Designing a minibinder against an anti-sigma factor antagonist

The target was an anti-sigma factor antagonist from Streptosporangiales.

Target sequence: MVVAPEGELDAVTSPGLADVLDRLLAADPPCRGIVIDLSRVGFCDSRCIGVLVSAYRQARDQGVGLAVAAPQRSVLRLFVIAGIDQVMRIEQDTGHAVETVLA

Starting binder sequence: SLPPEEMRALDERIAAYARKLVERIERDPGSLSADEVDEVRTGLRQARNHPERWARIIRVFEAFLAANP

Predicted starting complex, target first:
Amino acid sequence: MVVAPEGELDAVTSPGLADVLDRLLAADPPCRGIVIDLSRVGFCDSRCIGVLVSAYRQARDQGVGLAVAAPQRSVLRLFVIAGIDQVMRIEQDTGHAVETVLA
Amino acid sequence: SLPPEEMRALDERIAAYARKLVERIERDPGSLSADEVDEVRTGLRQARNHPERWARIIRVFEAFLAANP
């Protein structure tokens, strides 16, 4: 399953992404994998990171693959500063991210 | 959702990096690359989520961007 938000992910908009991910992770039967495609996201803050890390942990606990794909340069830089590149899979290409979460 | 203590630690890691940019700006504002100027812009938006705690970061970043549009 590919989730592709657009625009900005901040304290106002990140709850919407969290709701989508929560619904996917609550599905029965569950997805085998989730890719969060950030190619159309121009801004992310710590609220966005919190949603991503929480979803990653929940997916891991359920045996669902989860990866983040195609973050724009500034968003990727934030992830490196925050250290989440050490915590979760970040791929430059969405197609490769799909292969990774299904492996 | 992340526990509050983990959110605070995340915010502090971001703040620590922003404080390094503040020091760079105070010492030598012309040394920032175009990418680092973009980091100041995004960092200012993030700092505004914590206007009392990160007031100095906000003040320095706002002044820098006003002088370097």

Nothing here was measured experimentally; all structures and binding effects are computational predictions.

The first step made the mutation D11G in the binder's first helix. If tested, it should come out behind the starting design, which remained the incumbent, or best design so far. D11 had hydrogen-bonded to target S46, whereas glycine made no lasting contact. Binder I14 gained packing against target A82, but this apparently did not offset the lost bond or glycine's tendency to loosen a helix.

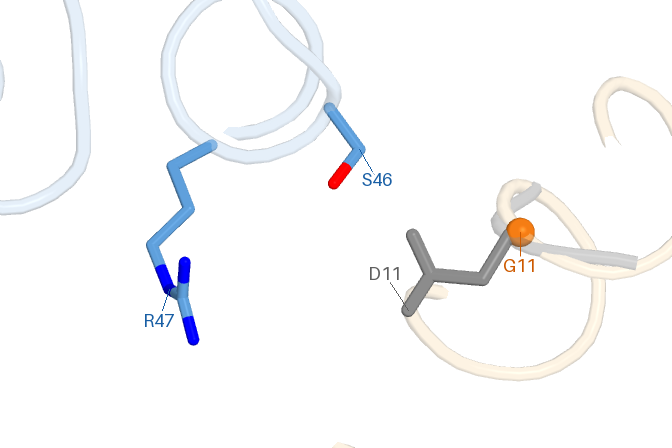
D11G near target S46 and R47, with the old side chain in gray, the new one in orange and target residues in blue. In every panel, a dashed line is a polar contact in that particular model; the description keeps to bonds found in a majority of the models.

Step two combined E39K and R45A in the second helix. On this prediction, the pair would make binding far weaker, and it was dropped. Binder E39 had formed a salt bridge with target R77, which lysine only grazed. Alanine at binder position 45 still packed against target F43 but lost the bridge to target E8. Removing these complementary charges probably did the damage, though neither mutation's share was isolated.

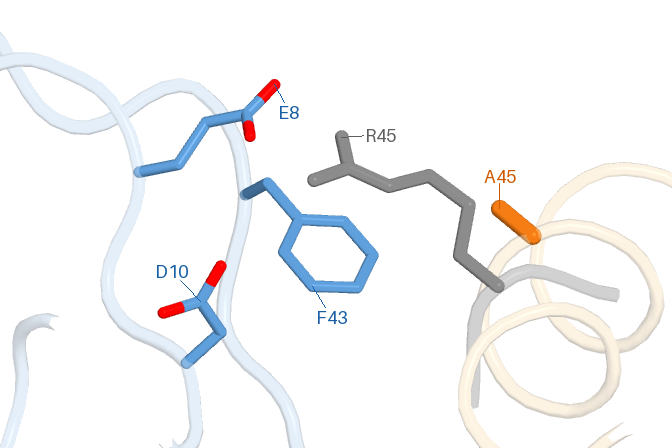
R45A with target E8, D10 and F43.

Step three placed F61H in the third helix. Benchmarked against the incumbent, the variant ranked about equally for predicted binding and was not kept. Neither ring made steady contact with the target. The hydrogen bond from binder Y17 to target R77 disappeared at no evident cost.

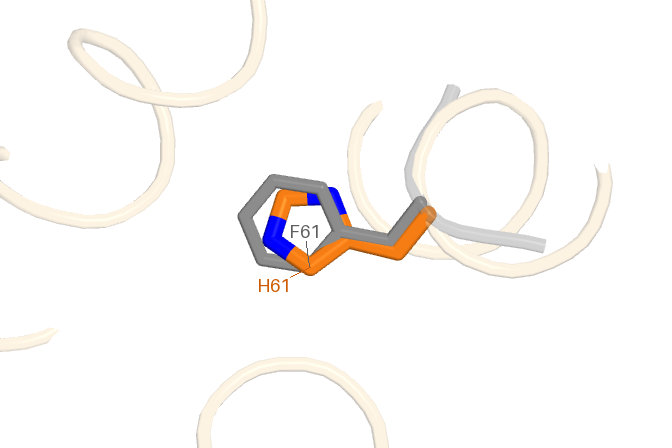
F61H, with no target residue close enough to be drawn.

Step four introduced L10R in the first helix. Set against the incumbent, this variant was predicted to be a far weaker binder and was discarded. Leucine had nestled against target S46, I49 and A82. With arginine, the binder could not be placed reliably, so its new contacts were unknown. A long, charged side chain plausibly fitted poorly on this largely nonpolar patch.

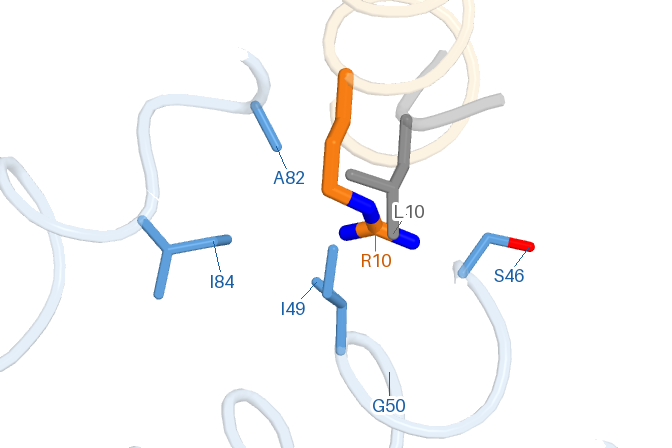
L10R with target S46, I49, G50, A82 and I84.

Step five, Q46N in the second helix, left predicted affinity essentially as it was. The shorter amide preserved packing against target D45 and added a hydrogen bond to the backbone of target S46, while binder M7 reached target R47. The extra contacts brought no clear advantage, and the incumbent stayed.

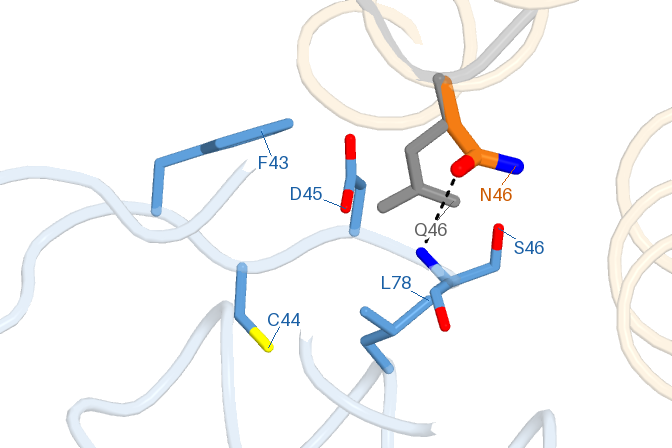
Q46N among target F43, C44, D45, S46 and L78.

Step six paired M7T in the first helix with T42S in the second. If tested, the pair should fall behind the incumbent, so it was set aside. Threonine lost methionine's packing against target S46, and binder L2 slipped off target S54. Binder position 42 touched the target only lightly before and after. Lost packing may have outweighed a new salt bridge from binder R45 to target D10, but either mutation could have been responsible.

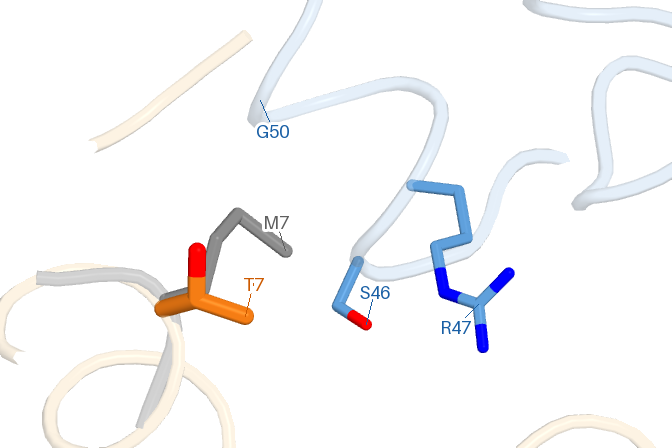
M7T with target S46, R47 and G50.

Step seven made Y17W and E39W, in the first and second helices. On this prediction, they would weaken binding, and neither was kept. Binder W17 retained packing against target I81 but lost tyrosine's hydrogen bond to target R77. Binder W39 traded the salt bridge with that arginine for packing against target L78 and I81. Although binder D35 picked up a bridge to target R77, the bulky rings seemed a poor exchange for the original polar partners.

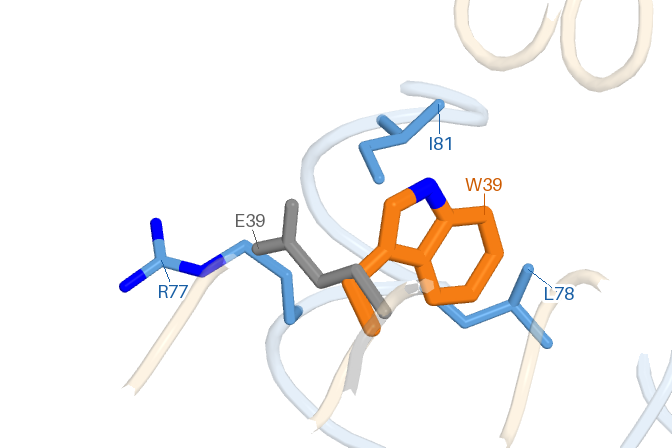
E39W with target R77, L78 and I81.

Step eight tried D35N in the second helix. Compared with the incumbent, it ranked about level for computed binding and was not adopted. A salt bridge with target R73 became a hydrogen bond, suggesting that a neutral polar partner was enough there.

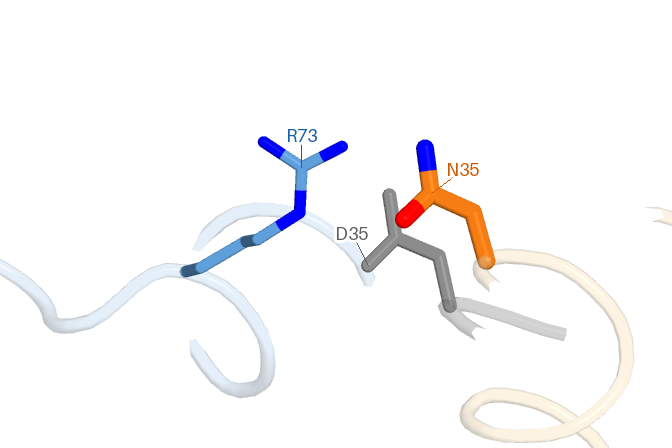
D35N beside target R73.

Step nine combined M7R with R45A. The variant was modelled as a much weaker binder than the incumbent and was rejected. Binder position 7 left target S46 and lay against target R47, bringing positive charges together, while binder L2 lost its packing against target S54. R45A again removed the bridge to target E8. Repulsion and lost attraction could both have contributed.

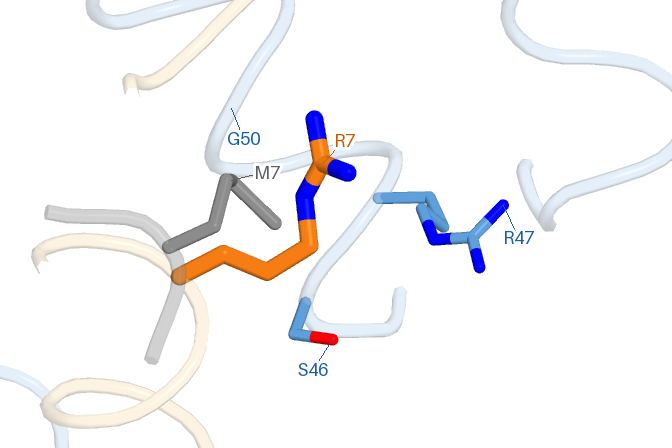
M7R with target S46, R47 and G50.

Step ten, K20R in the first helix, left expected affinity about the same and was not retained. Neither side chain engaged the target steadily, and the swap preserved the positive charge, so there was probably little for binding to respond to.

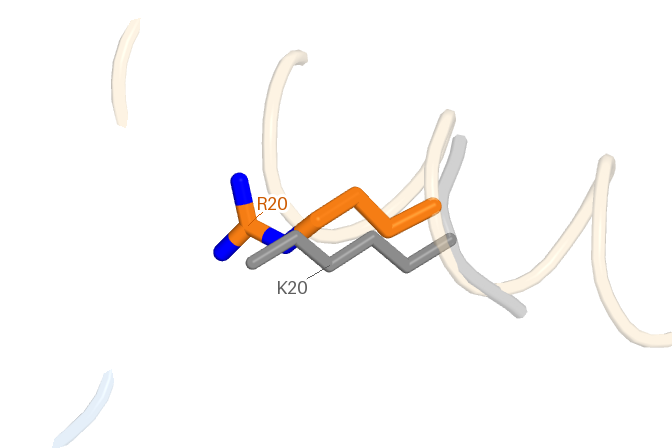
K20R, with no target residue near enough to appear.

Step eleven tried Q46L. If tested, it should come out roughly level with the incumbent, which held its place. Leucine packed against target D45 as glutamine had, implying that the glutamine's amide contributed little that a similarly sized hydrocarbon could not.

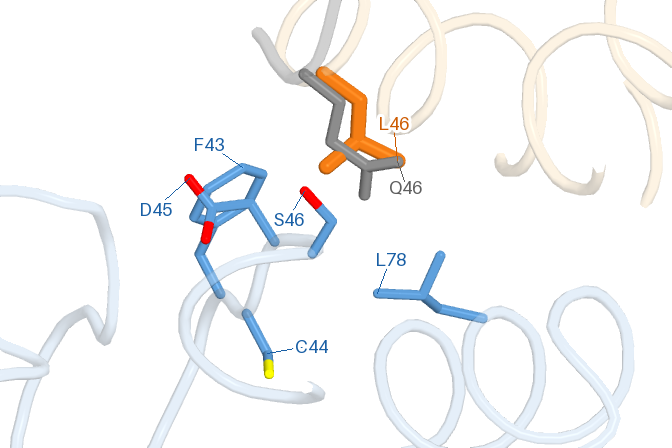
Q46L among target F43, C44, D45, S46 and L78.

Step twelve brought Q46N and F61H together. On this prediction, the pair would make binding stronger, and it became the new incumbent. Binder N46 kept the packing against target D45 and hydrogen-bonded to both the backbone and side chain of target S46, while binder H61 stayed off the interface. Elsewhere, binder M7 packed against target R47, binder T42 against target L78, and binder R45 bridged to target D10, although binder Y17 lost its bond to target R77. Neither mutation had helped alone, so the gain belonged to the combination. The contacts did not explain the part played by histidine.

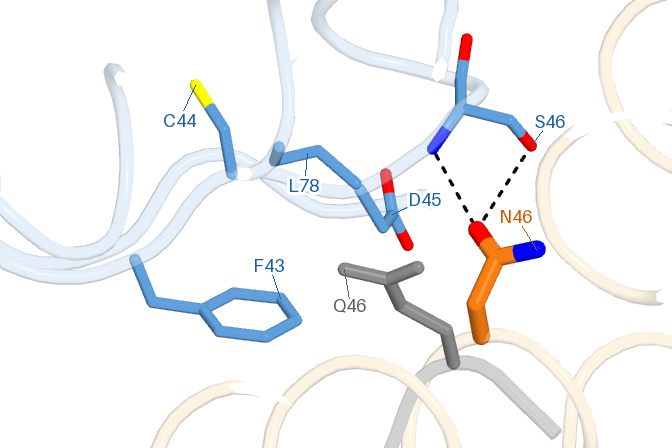
Q46N, from the pair with F61H, among target F43, C44, D45, S46 and L78.

Step thirteen added G43L in the second helix. Benchmarked against the incumbent, it ranked higher for predicted binding and was carried forward with Q46N and F61H. Glycine had made no steady contact, and leucine just brushed target L78 and I81. Binder I14 gained packing against target A82 and binder Y17 regained its bond to target R77, while the bridge to target D10 lapsed. Leucine favors helices much more than glycine does, so a steadier helix may have mattered more than the light direct contact.

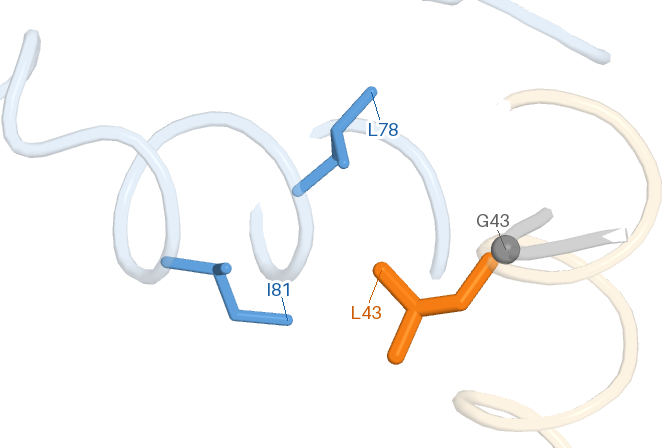
G43L with target L78 and I81.

Step fourteen made S33T in a loop and F64Y in the third helix. Set against the incumbent, the variant was predicted to be a roughly equivalent binder and was passed over. Neither position held a target contact before or after. The bond from binder Y17 to target R77 vanished again without an apparent penalty.

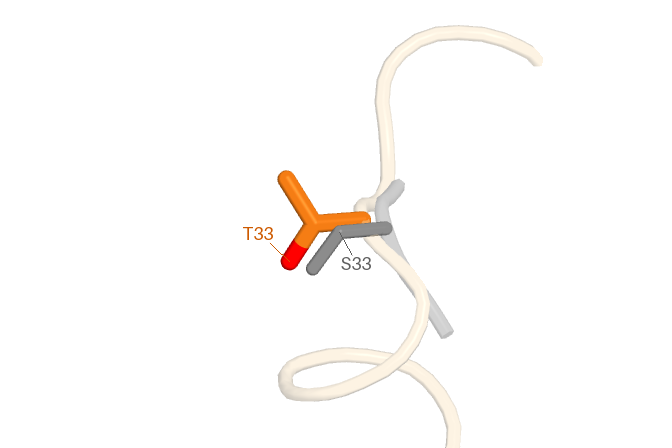
S33T, with no target residue within drawing range.

Step fifteen, R45E, sharply weakened predicted affinity and was discarded. Glutamate still packed against target F43, but it put a negative charge where arginine had paired with target E8. Binder Y17 also lost its bond to target R77, which binder D35 engaged instead. Together with the variants containing R45A, this single mutation suggested that packing was insufficient at binder position 45 and that positive charge mattered.

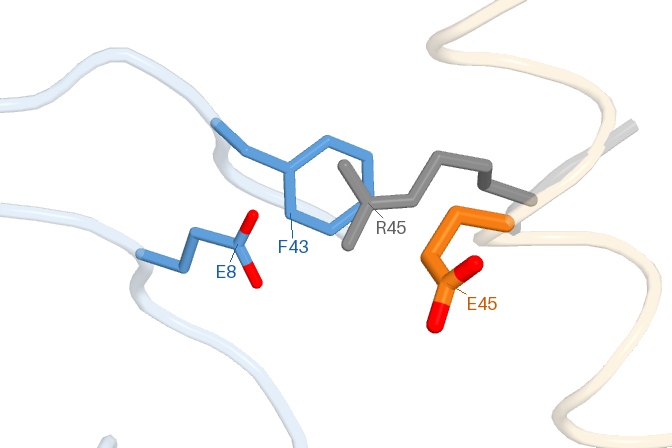
R45E with target E8 and F43.

Step sixteen combined H50N, in the loop after the second helix, with W54Y in the third. If tested, the pair should come out ahead of the incumbent, and both mutations were carried forward. Neither original residue had a steady target contact; afterward, binder N50 skimmed target R47 and binder Y54 still had none. The contacts left the gain unexplained, and neither mutation was tried alone.

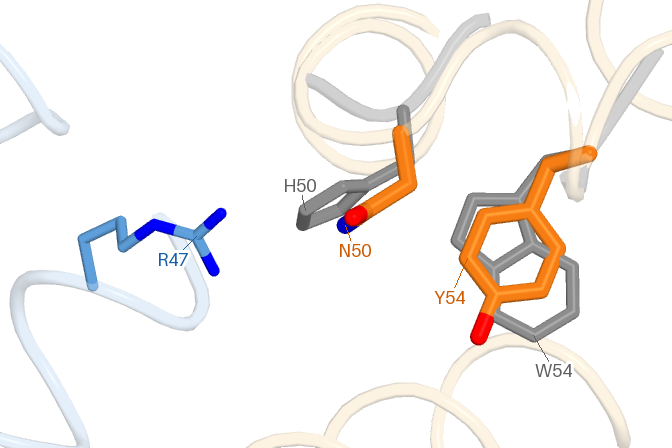
H50N and W54Y with target R47.

Step seventeen tried N46Y. On this prediction, it would make binding far weaker, so asparagine stayed. Tyrosine gave up the packing against target D45 and the hydrogen bonds to target S46, making only glancing contact with target F43 and S46. Binder I14 also lost its hold on target S46, and new contacts, including a bridge from binder D38 to target R73, did not compensate. Since glutamine, asparagine and leucine had all been tolerated, the ring was probably too large for the site.

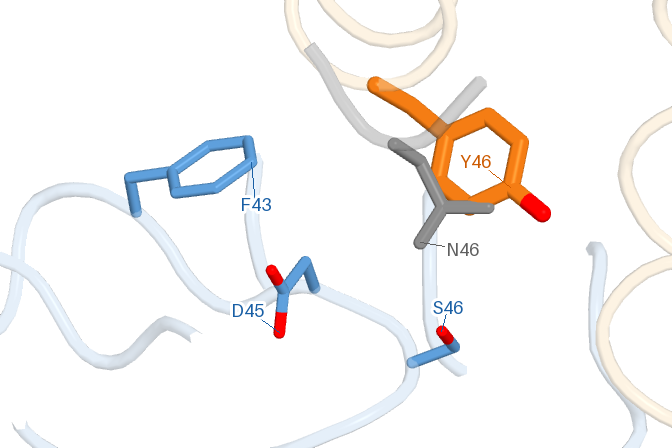
N46Y with target F43, D45 and S46.

Step eighteen changed the binder's N-terminal loop with S1H and L2Y. Compared with the incumbent, the variant ranked lower for computed binding and was dropped. The backbone hydrogen bond from binder S1 to target S54 was lost, and histidine made only faint contact with target D22. Tyrosine kept leucine's packing against target G50 and V53 but not S54. Together, the mutations seemed to loosen the binder's grip on that target helix.

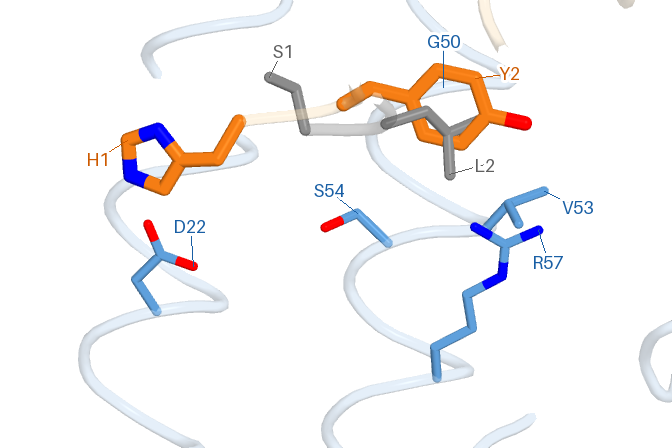
S1H and L2Y with target D22, G50, V53, S54 and R57.

The best design overall was the incumbent from step sixteen, carrying G43L, Q46N, H50N, W54Y and F61H. It ranked far above the start for predicted binding, and its interface was modelled with confidence.

Final binder sequence: SLPPEEMRALDERIAAYARKLVERIERDPGSLSADEVDEVRTLLRNARNNPERYARIIRVHEAFLAANP

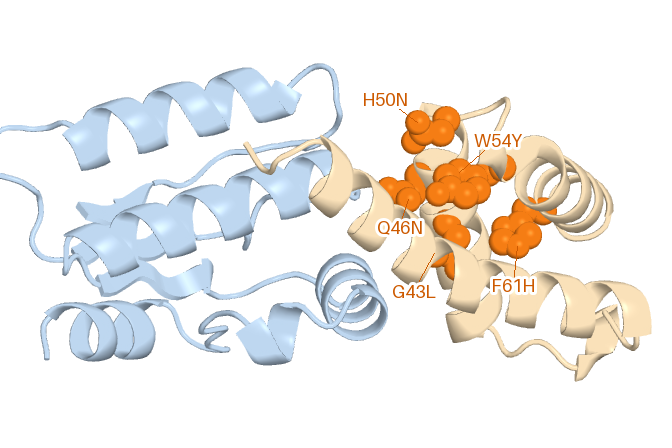
The whole final complex, with the target in pale blue, the binder in pale orange and side chains that differ from the start as orange spheres.

Taken together, the predictions favored nonpolar packing supported by matched polar groups. Binder L2, M7, L10 and I14 covered the target surface around S46, I49, G50, V53, L78 and A82, with binder D11 hydrogen-bonding to target S46. On the binder's second helix, they favored arginine at 45 facing target E8 and a modestly sized residue at 46, with asparagine giving a gain in combination with H61. Glutamate at binder position 39 appeared to suit target R77, though it was only changed alongside other mutations, while either aspartate or asparagine served at 35. Binder E6, R13 and N49 made polar contacts with target R57, A82 and D45, respectively, but were never varied.

At the margins of the interface, the predictions favored leucine over glycine at binder position 43, and binder N50 together with Y54. They argued against glycine at binder position 11, arginine at 10, an acid at 45 and a large aromatic ring at 46. Less directly, from paired mutations, they also discouraged alanine at 45, threonine or arginine at 7, tryptophans at 17 and 39, lysine at 39, and bulky rings at the binder's N-terminus.